Engineer: The target is ribosome hibernation promoting factor: MKVNVQAPNFTAKEELLLFVKKRLSKLEQFYDKIVFADVFLKVQKTSEKENKIVEVLLSVPGGDIMVKKEAKTFEAAVDEASRALERQLKKRKQKEKSYL

The starting design is an 81-residue minibinder: GARELFDEFDRYMDRVARRYPGAEQVQRYFRLSRYYLRQVLNGEALDGNPDEDVVVSEAQFAAMIADARRSLEAFMRQADQ

Modelled complex:
Amino acid sequence: MKVNVQAPNFTAKEELLLFVKKRLSKLEQFYDKIVFADVFLKVQKTSEKENKIVEVLLSVPGGDIMVKKEAKTFEAAVDEASRALERQLKKRKQKEKSYL
Amino acid sequence: GARELFDEFDRYMDRVARRYPGAEQVQRYFRLSRYYLRQVLNGEALDGNPDEDVVVSEAQFAAMIADARRSLEAFMRQADQ
């Protein structure tokens, strides 16, 4: 699975980019038909504590899946997004079995 | 209403996508923004969790559009470099 990580308004450190790619690549364990993931890392300039935003769009057969999570750190937001995507992938896999 | 705000921004996004045909980052964020805003417009949770279903006012939806526009335009500026 190809994981594209982009940050429109800041320069992400290499270690963060590697963490994101590694964490999201594990989604293939739950659904092996994922084509790619587009990940967007954003920092909201605000006084709020949870100002790290992760947006993920997964390309899968039958339609894309998207999540958006906010947290105090990118690592936490990515973990939350990964868990949400796992739920979505399990539902997609179950739905495919029902058609067969 | 919110549908009209979405349609206006959707047309803007189409124009941007045509202006930046070789800019992968612009094209990828365009796809995400359209999906995200369409799901919110329909009142659907992005991760399929009904406890997180989103209900937003027209003003909140306009703010989400403004945020998406800012991010898209940041990618456009990167592409212009």

Where does it sit on the target?

Analyst: It lies across the target's strands. Binder helix 2 covers a hydrophobic patch of target F40, L57 and M66, bordered by charged D38, K42, E55 and K68. Helix 3 reaches target K42 and the loop around P8, while a binder loop meets the target helix near Q88. The structures and binding effects are all computed, and confirming them would take experiments.

Engineer: What does Y35→V do in binder helix 2?

Analyst: The design ranks higher, and the change is carried forward. Tyrosine rests against target L57, D64 and M66 and hydrogen-bonds to the D64 backbone. Valine keeps only the L57 contact, and neighboring binder Y36 loses its hydrogen bond to target K68. Those losses don't explain a gain, though a compact hydrophobic side chain may fit more easily beside L57.

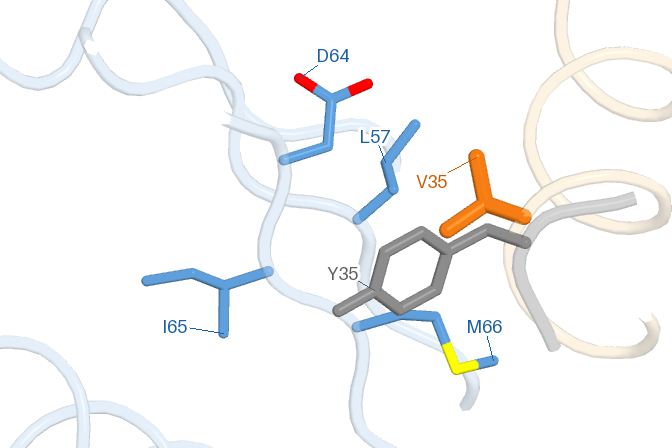
Y35→V is shown with the old side chain in gray, the new one in orange, and target L57, D64, I65 and M66 in blue. These views use one predicted model apiece and draw its polar contacts as dashes; the text follows the consensus of the predictions, so the two can differ.

Engineer: How about D67→E in helix 3?

Analyst: It ranks about level with the best design so far, so D67 stays. Aspartate forms a salt bridge with target K42 but sits near the like charge of target E55. The longer glutamate keeps that bridge, adds one to target K68 and avoids the close approach to E55, yet these apparent advantages bring no net benefit.

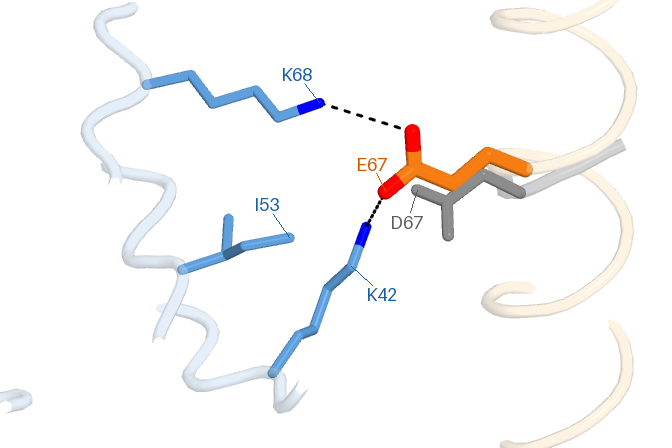
D67→E is shown with target K42, I53 and K68.

Engineer: And D67→L at the same position?

Analyst: Predicted affinity is lower. Leucine has no charge with which to replace aspartate's salt bridge to target K42, which may account for the drop. The binder cannot be placed reliably, so leucine's own contacts are unknown.

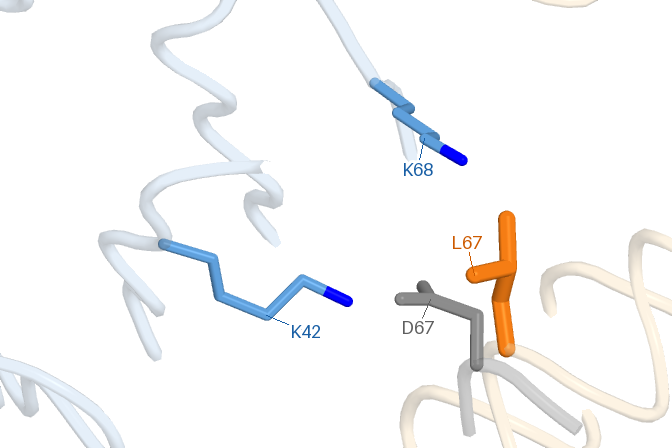
D67→L appears beside target K42 and K68.

Engineer: Back in helix 2, what comes of Y36→I?

Analyst: The ranking is essentially unchanged, and the change is not kept. Tyrosine lies against target M66 and K68, whereas isoleucine meets E55 and M66. Binder L46 gains packing on target M66 and K68, plus a backbone hydrogen bond with K68. However, binder L32 loses target M66, and binder Y29 and S71 lose their hydrogen bonds to target E55 and K42, respectively. The gains and losses plausibly cancel.

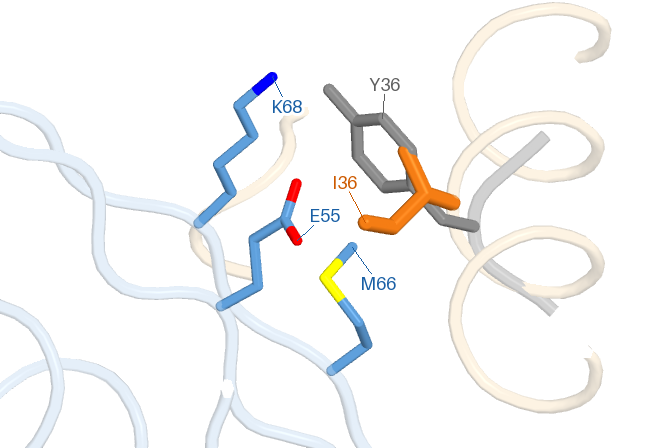
Y36→I is drawn with target E55, M66 and K68.

Engineer: What about L32→I, on the same helix?

Analyst: That design is inferior by the score. Leucine sits in the middle of the site, touching target F40, E55, L57 and M66. Isoleucine is the same size but branches closer to the backbone, so shape probably matters here as well as hydrophobicity. There is no dependable model of the new complex to check that against.

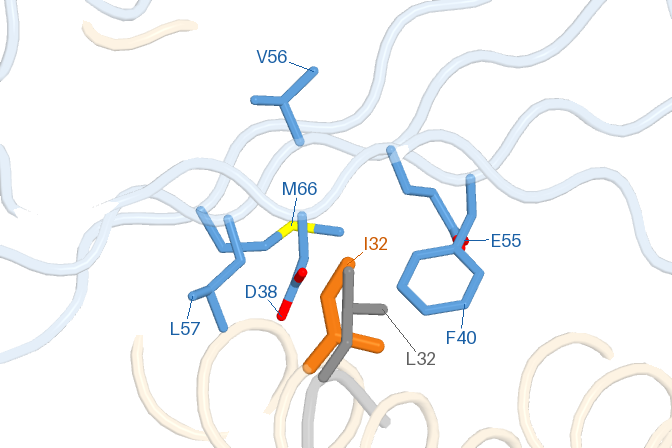
L32→I is shown among target D38, F40, E55, V56, L57 and M66.

Engineer: How does Y29→A fare, a turn earlier?

Analyst: It ranks lower. Tyrosine does two jobs, laying its ring against target F40 and hydrogen-bonding to target K42 and E55. Alanine has neither the ring nor the hydroxyl, which likely explains the loss, although how this variant sits on the target is uncertain.

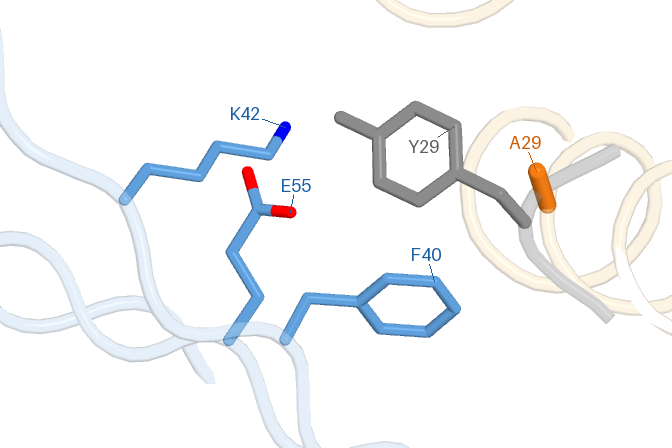
Y29→A appears with target F40, K42 and E55.

Engineer: What happens with D51→Q in the binder's loop?

Analyst: Predicted affinity is about the same, so D51 remains. Neither aspartate nor glutamine holds a steady contact with the target in these models. Binder Y29 picks up packing against target E55, without a discernible benefit.

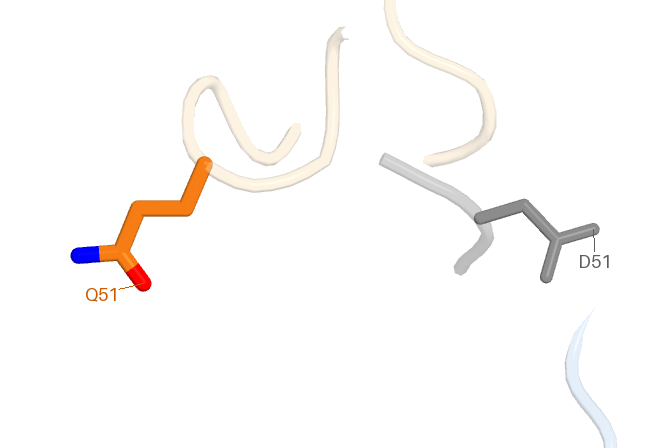
D51→Q is shown with the old binder laid onto the new pose and no target residue close enough to draw.

Engineer: And D51→E, which keeps the charge?

Analyst: It roughly ties with the best design so far and is set aside too. Glutamate likewise finds no lasting partner, and the same contact between binder Y29 and target E55 appears. The position seems tolerant of a longer polar side chain, charged or neutral.

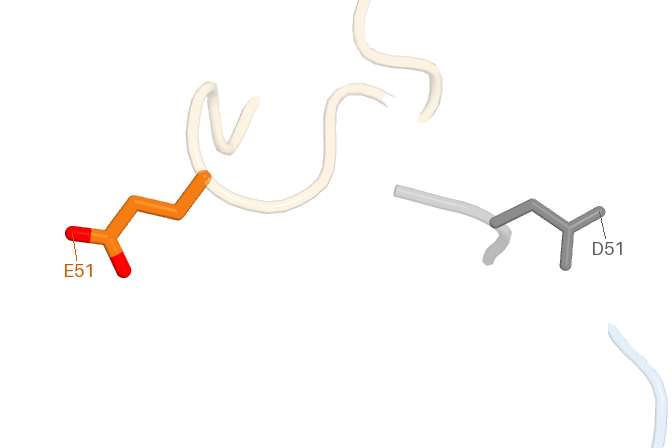
D51→E is shown with the old binder overlaid on the new pose and no target residue within drawing range.

Engineer: Returning to helix 3, what does D67→W give?

Analyst: The design ranks lower. Tryptophan spreads over target K42, Q44 and I53, while binder Y29 and Q78 gain packing on target E55 and P8, respectively. The salt bridge to K42 is gone, however. With glutamate tolerated and both leucine and tryptophan inferior, the likely preference is for a negative charge, which added packing does not replace.

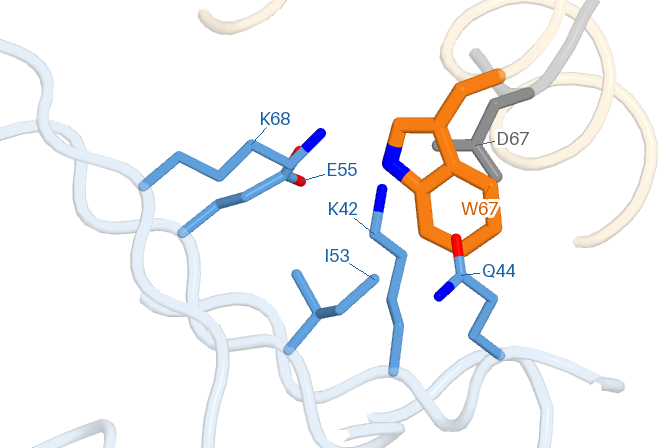
D67→W is drawn with target K42, Q44, I53, E55 and K68.

Engineer: What about D53→K in the loop?

Analyst: This is superior by the score and joins V35 in the best design so far. Neither the old nor the new side chain touches the target consistently, and the only added contact is between binder F75 and target A7. Reversing the charge might alter the loop's conformation or the binder's overall electrostatics, but the contacts leave the cause open.

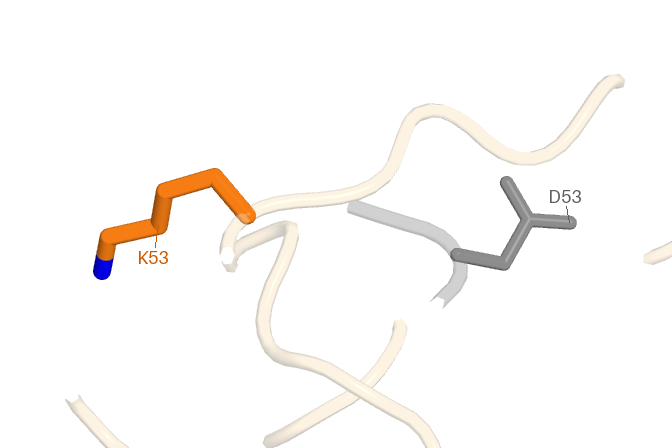
D53→K appears with the old binder superimposed on the new pose and no target residue near enough to show.

Engineer: How does Y29→G in helix 2 compare?

Analyst: Predicted affinity is far lower. Glycine only grazes target F40, and tyrosine's hydrogen bonds to target K42 and E55 vanish. Elsewhere, binder Y36 loses target K68, and binder D47 loses its salt bridge to target K69. New contacts from binder V35 to target D64 and binder Q39 to target M66 do not compensate. As with alanine, the missing ring and hydroxyl probably matter, and glycine may also destabilize the helix.

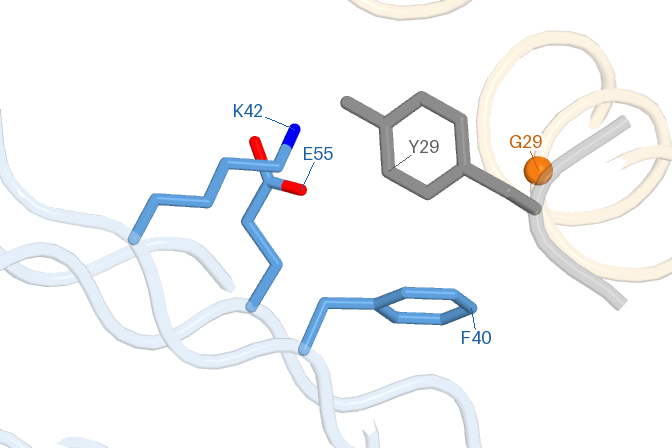
Y29→G is shown beside target F40, K42 and E55.

Engineer: And Q25→M, earlier in that helix?

Analyst: It ranks lower than the best design so far. Both side chains lean on target Q6, so the contact differences lie elsewhere. Binder Y29, V35 and Q39 gain contacts, but binder A74 and F75 lose their packing on target P8 and Q6, respectively, and binder D47 loses its bridge to target K69. Methionine may disturb the seating of helix 3.

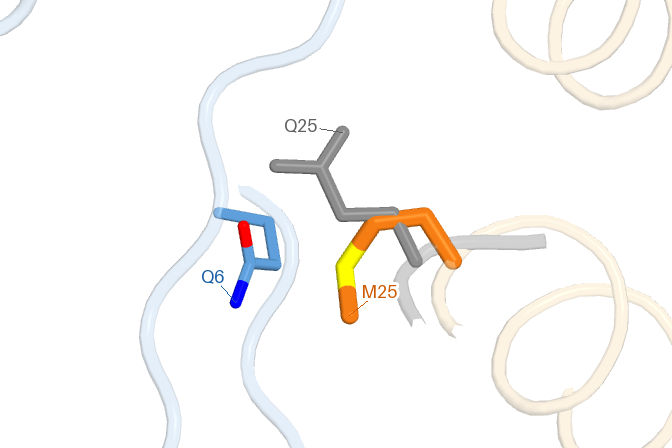
Q25→M appears next to target Q6.

Engineer: What is the effect of E44→Q in the loop?

Analyst: Predicted affinity is higher, and Q44 is carried forward with V35 and K53. Neither glutamate nor glutamine engages the target steadily, and the bridge from binder D47 to target K69 disappears, so the contacts offer no explanation. Like D53→K, the change makes the loop less negative. That may help, but D51→Q shows that removing a loop charge is not always enough.

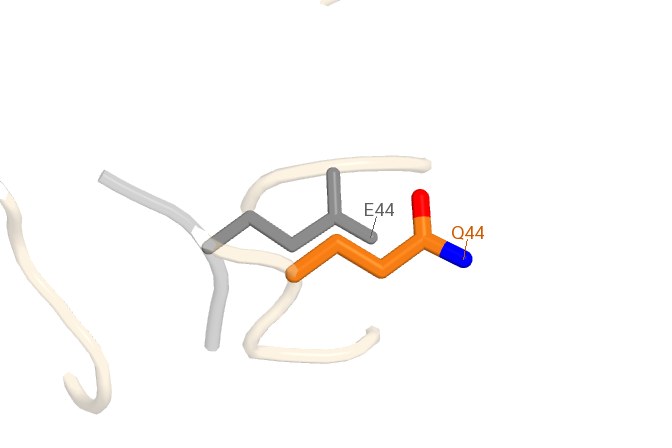
E44→Q is shown with no target residue close enough to include.

Engineer: What does N49→Y do in the same loop?

Analyst: By the score, it is inferior. Asparagine has no stable target contact, while tyrosine both rests against target R87 and hydrogen-bonds to it. These additions don't account for the decline. Accommodating the ring could strain the loop, but that is conjecture.

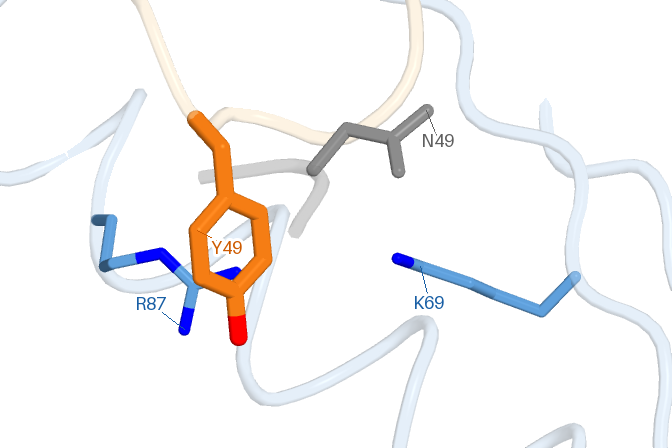
N49→Y is drawn with target K69 and R87.

Engineer: How about R31→L in helix 2?

Analyst: That design ranks lower. Arginine lies along target F36 and L57 and forms a salt bridge with target D38. Leucine retains only L57. This edge of the patch seems to suit a long side chain that offers both a nonpolar stem and a positive tip.

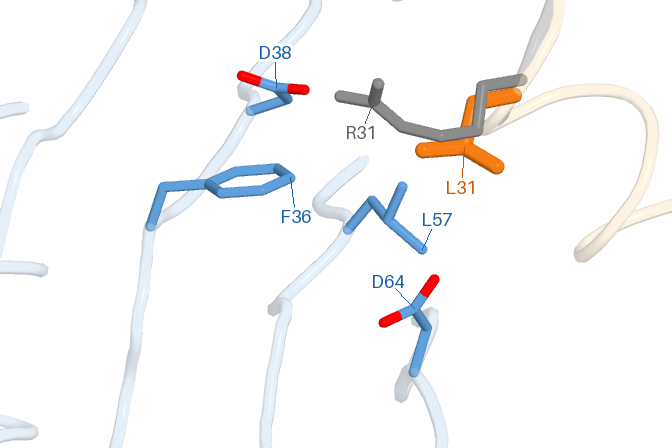
R31→L appears with target F36, D38, L57 and D64.

Engineer: And Y36→M, also in helix 2?

Analyst: It ranks far higher and is kept. Tyrosine touches target M66 and K68, while methionine touches just M66. Around it, binder V35 gains packing on target M66, binder L46 settles against target K68, and binder R28 hydrogen-bonds to target N4, though binder Q25 loses target Q6. A flexible, unbranched side chain may let its neighbors fit better. That would agree with branched isoleucine, which gives up several neighboring contacts and only breaks even.

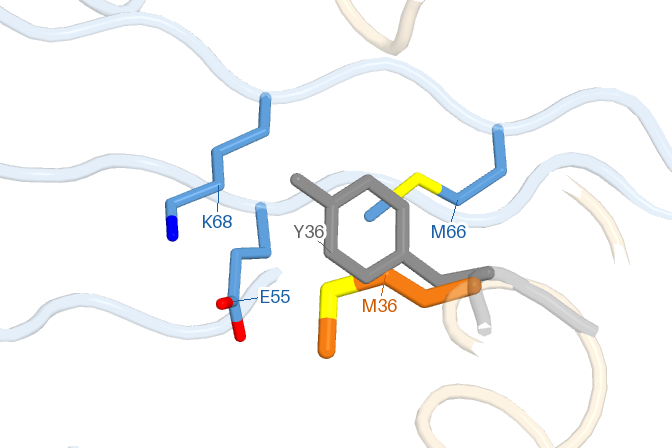
Y36→M is shown with target E55, M66 and K68.

Engineer: Which design is best overall?

Analyst: The one with Y35→V + Y36→M + E44→Q + D53→K, which ranks far higher than the start and has a confidently predicted interface. Its sequence is: GARELFDEFDRYMDRVARRYPGAEQVQRYFRLSRVMLRQVLNGQALDGNPDEKVVVSEAQFAAMIADARRSLEAFMRQADQ

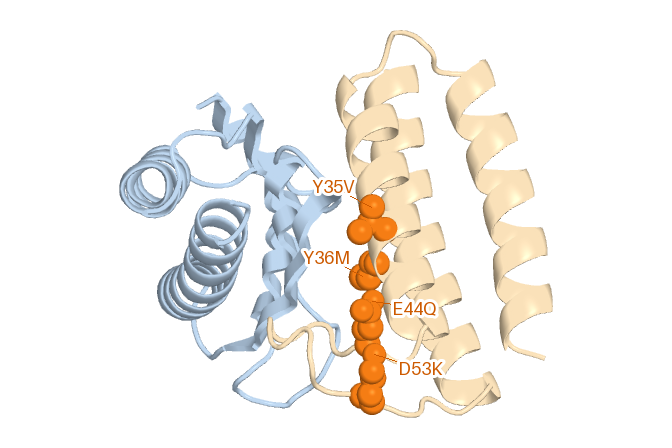
The final complex is shown with the target in pale blue, the binder in pale orange, and the side chains that differ from the start as orange spheres.

Engineer: So what does this target want from a binder?

Analyst: The predictions favor a helix fitted closely to the hydrophobic patch of target F40, L57 and M66. On the binder, that means leucine at 32, compact valine at 35 and flexible methionine at 36, with tyrosine at 29 linking the patch to target K42 and E55.

At the rim, they favor an acidic side chain at binder 67 facing target K42, glutamine over methionine at 25, and arginine over leucine at 31, although in the final model it is binder R28 that holds the salt bridge to target D38. Binder S71, A74, F75 and Q78 meet the region around target P8, and binder L46 pairs backbone to backbone with target K68, but no variant tests these positions or R28. In the binder's loop, glutamine at 44 and lysine at 53 are preferred to acids, for reasons that remain unclear.

The predictions argue against stripping binder 29 to alanine or glycine, using isoleucine at 32, placing tyrosine at 49, or trading the charge at 67 for hydrophobic bulk. They appear to favor matching shape and well-placed charge over simply adding contacts.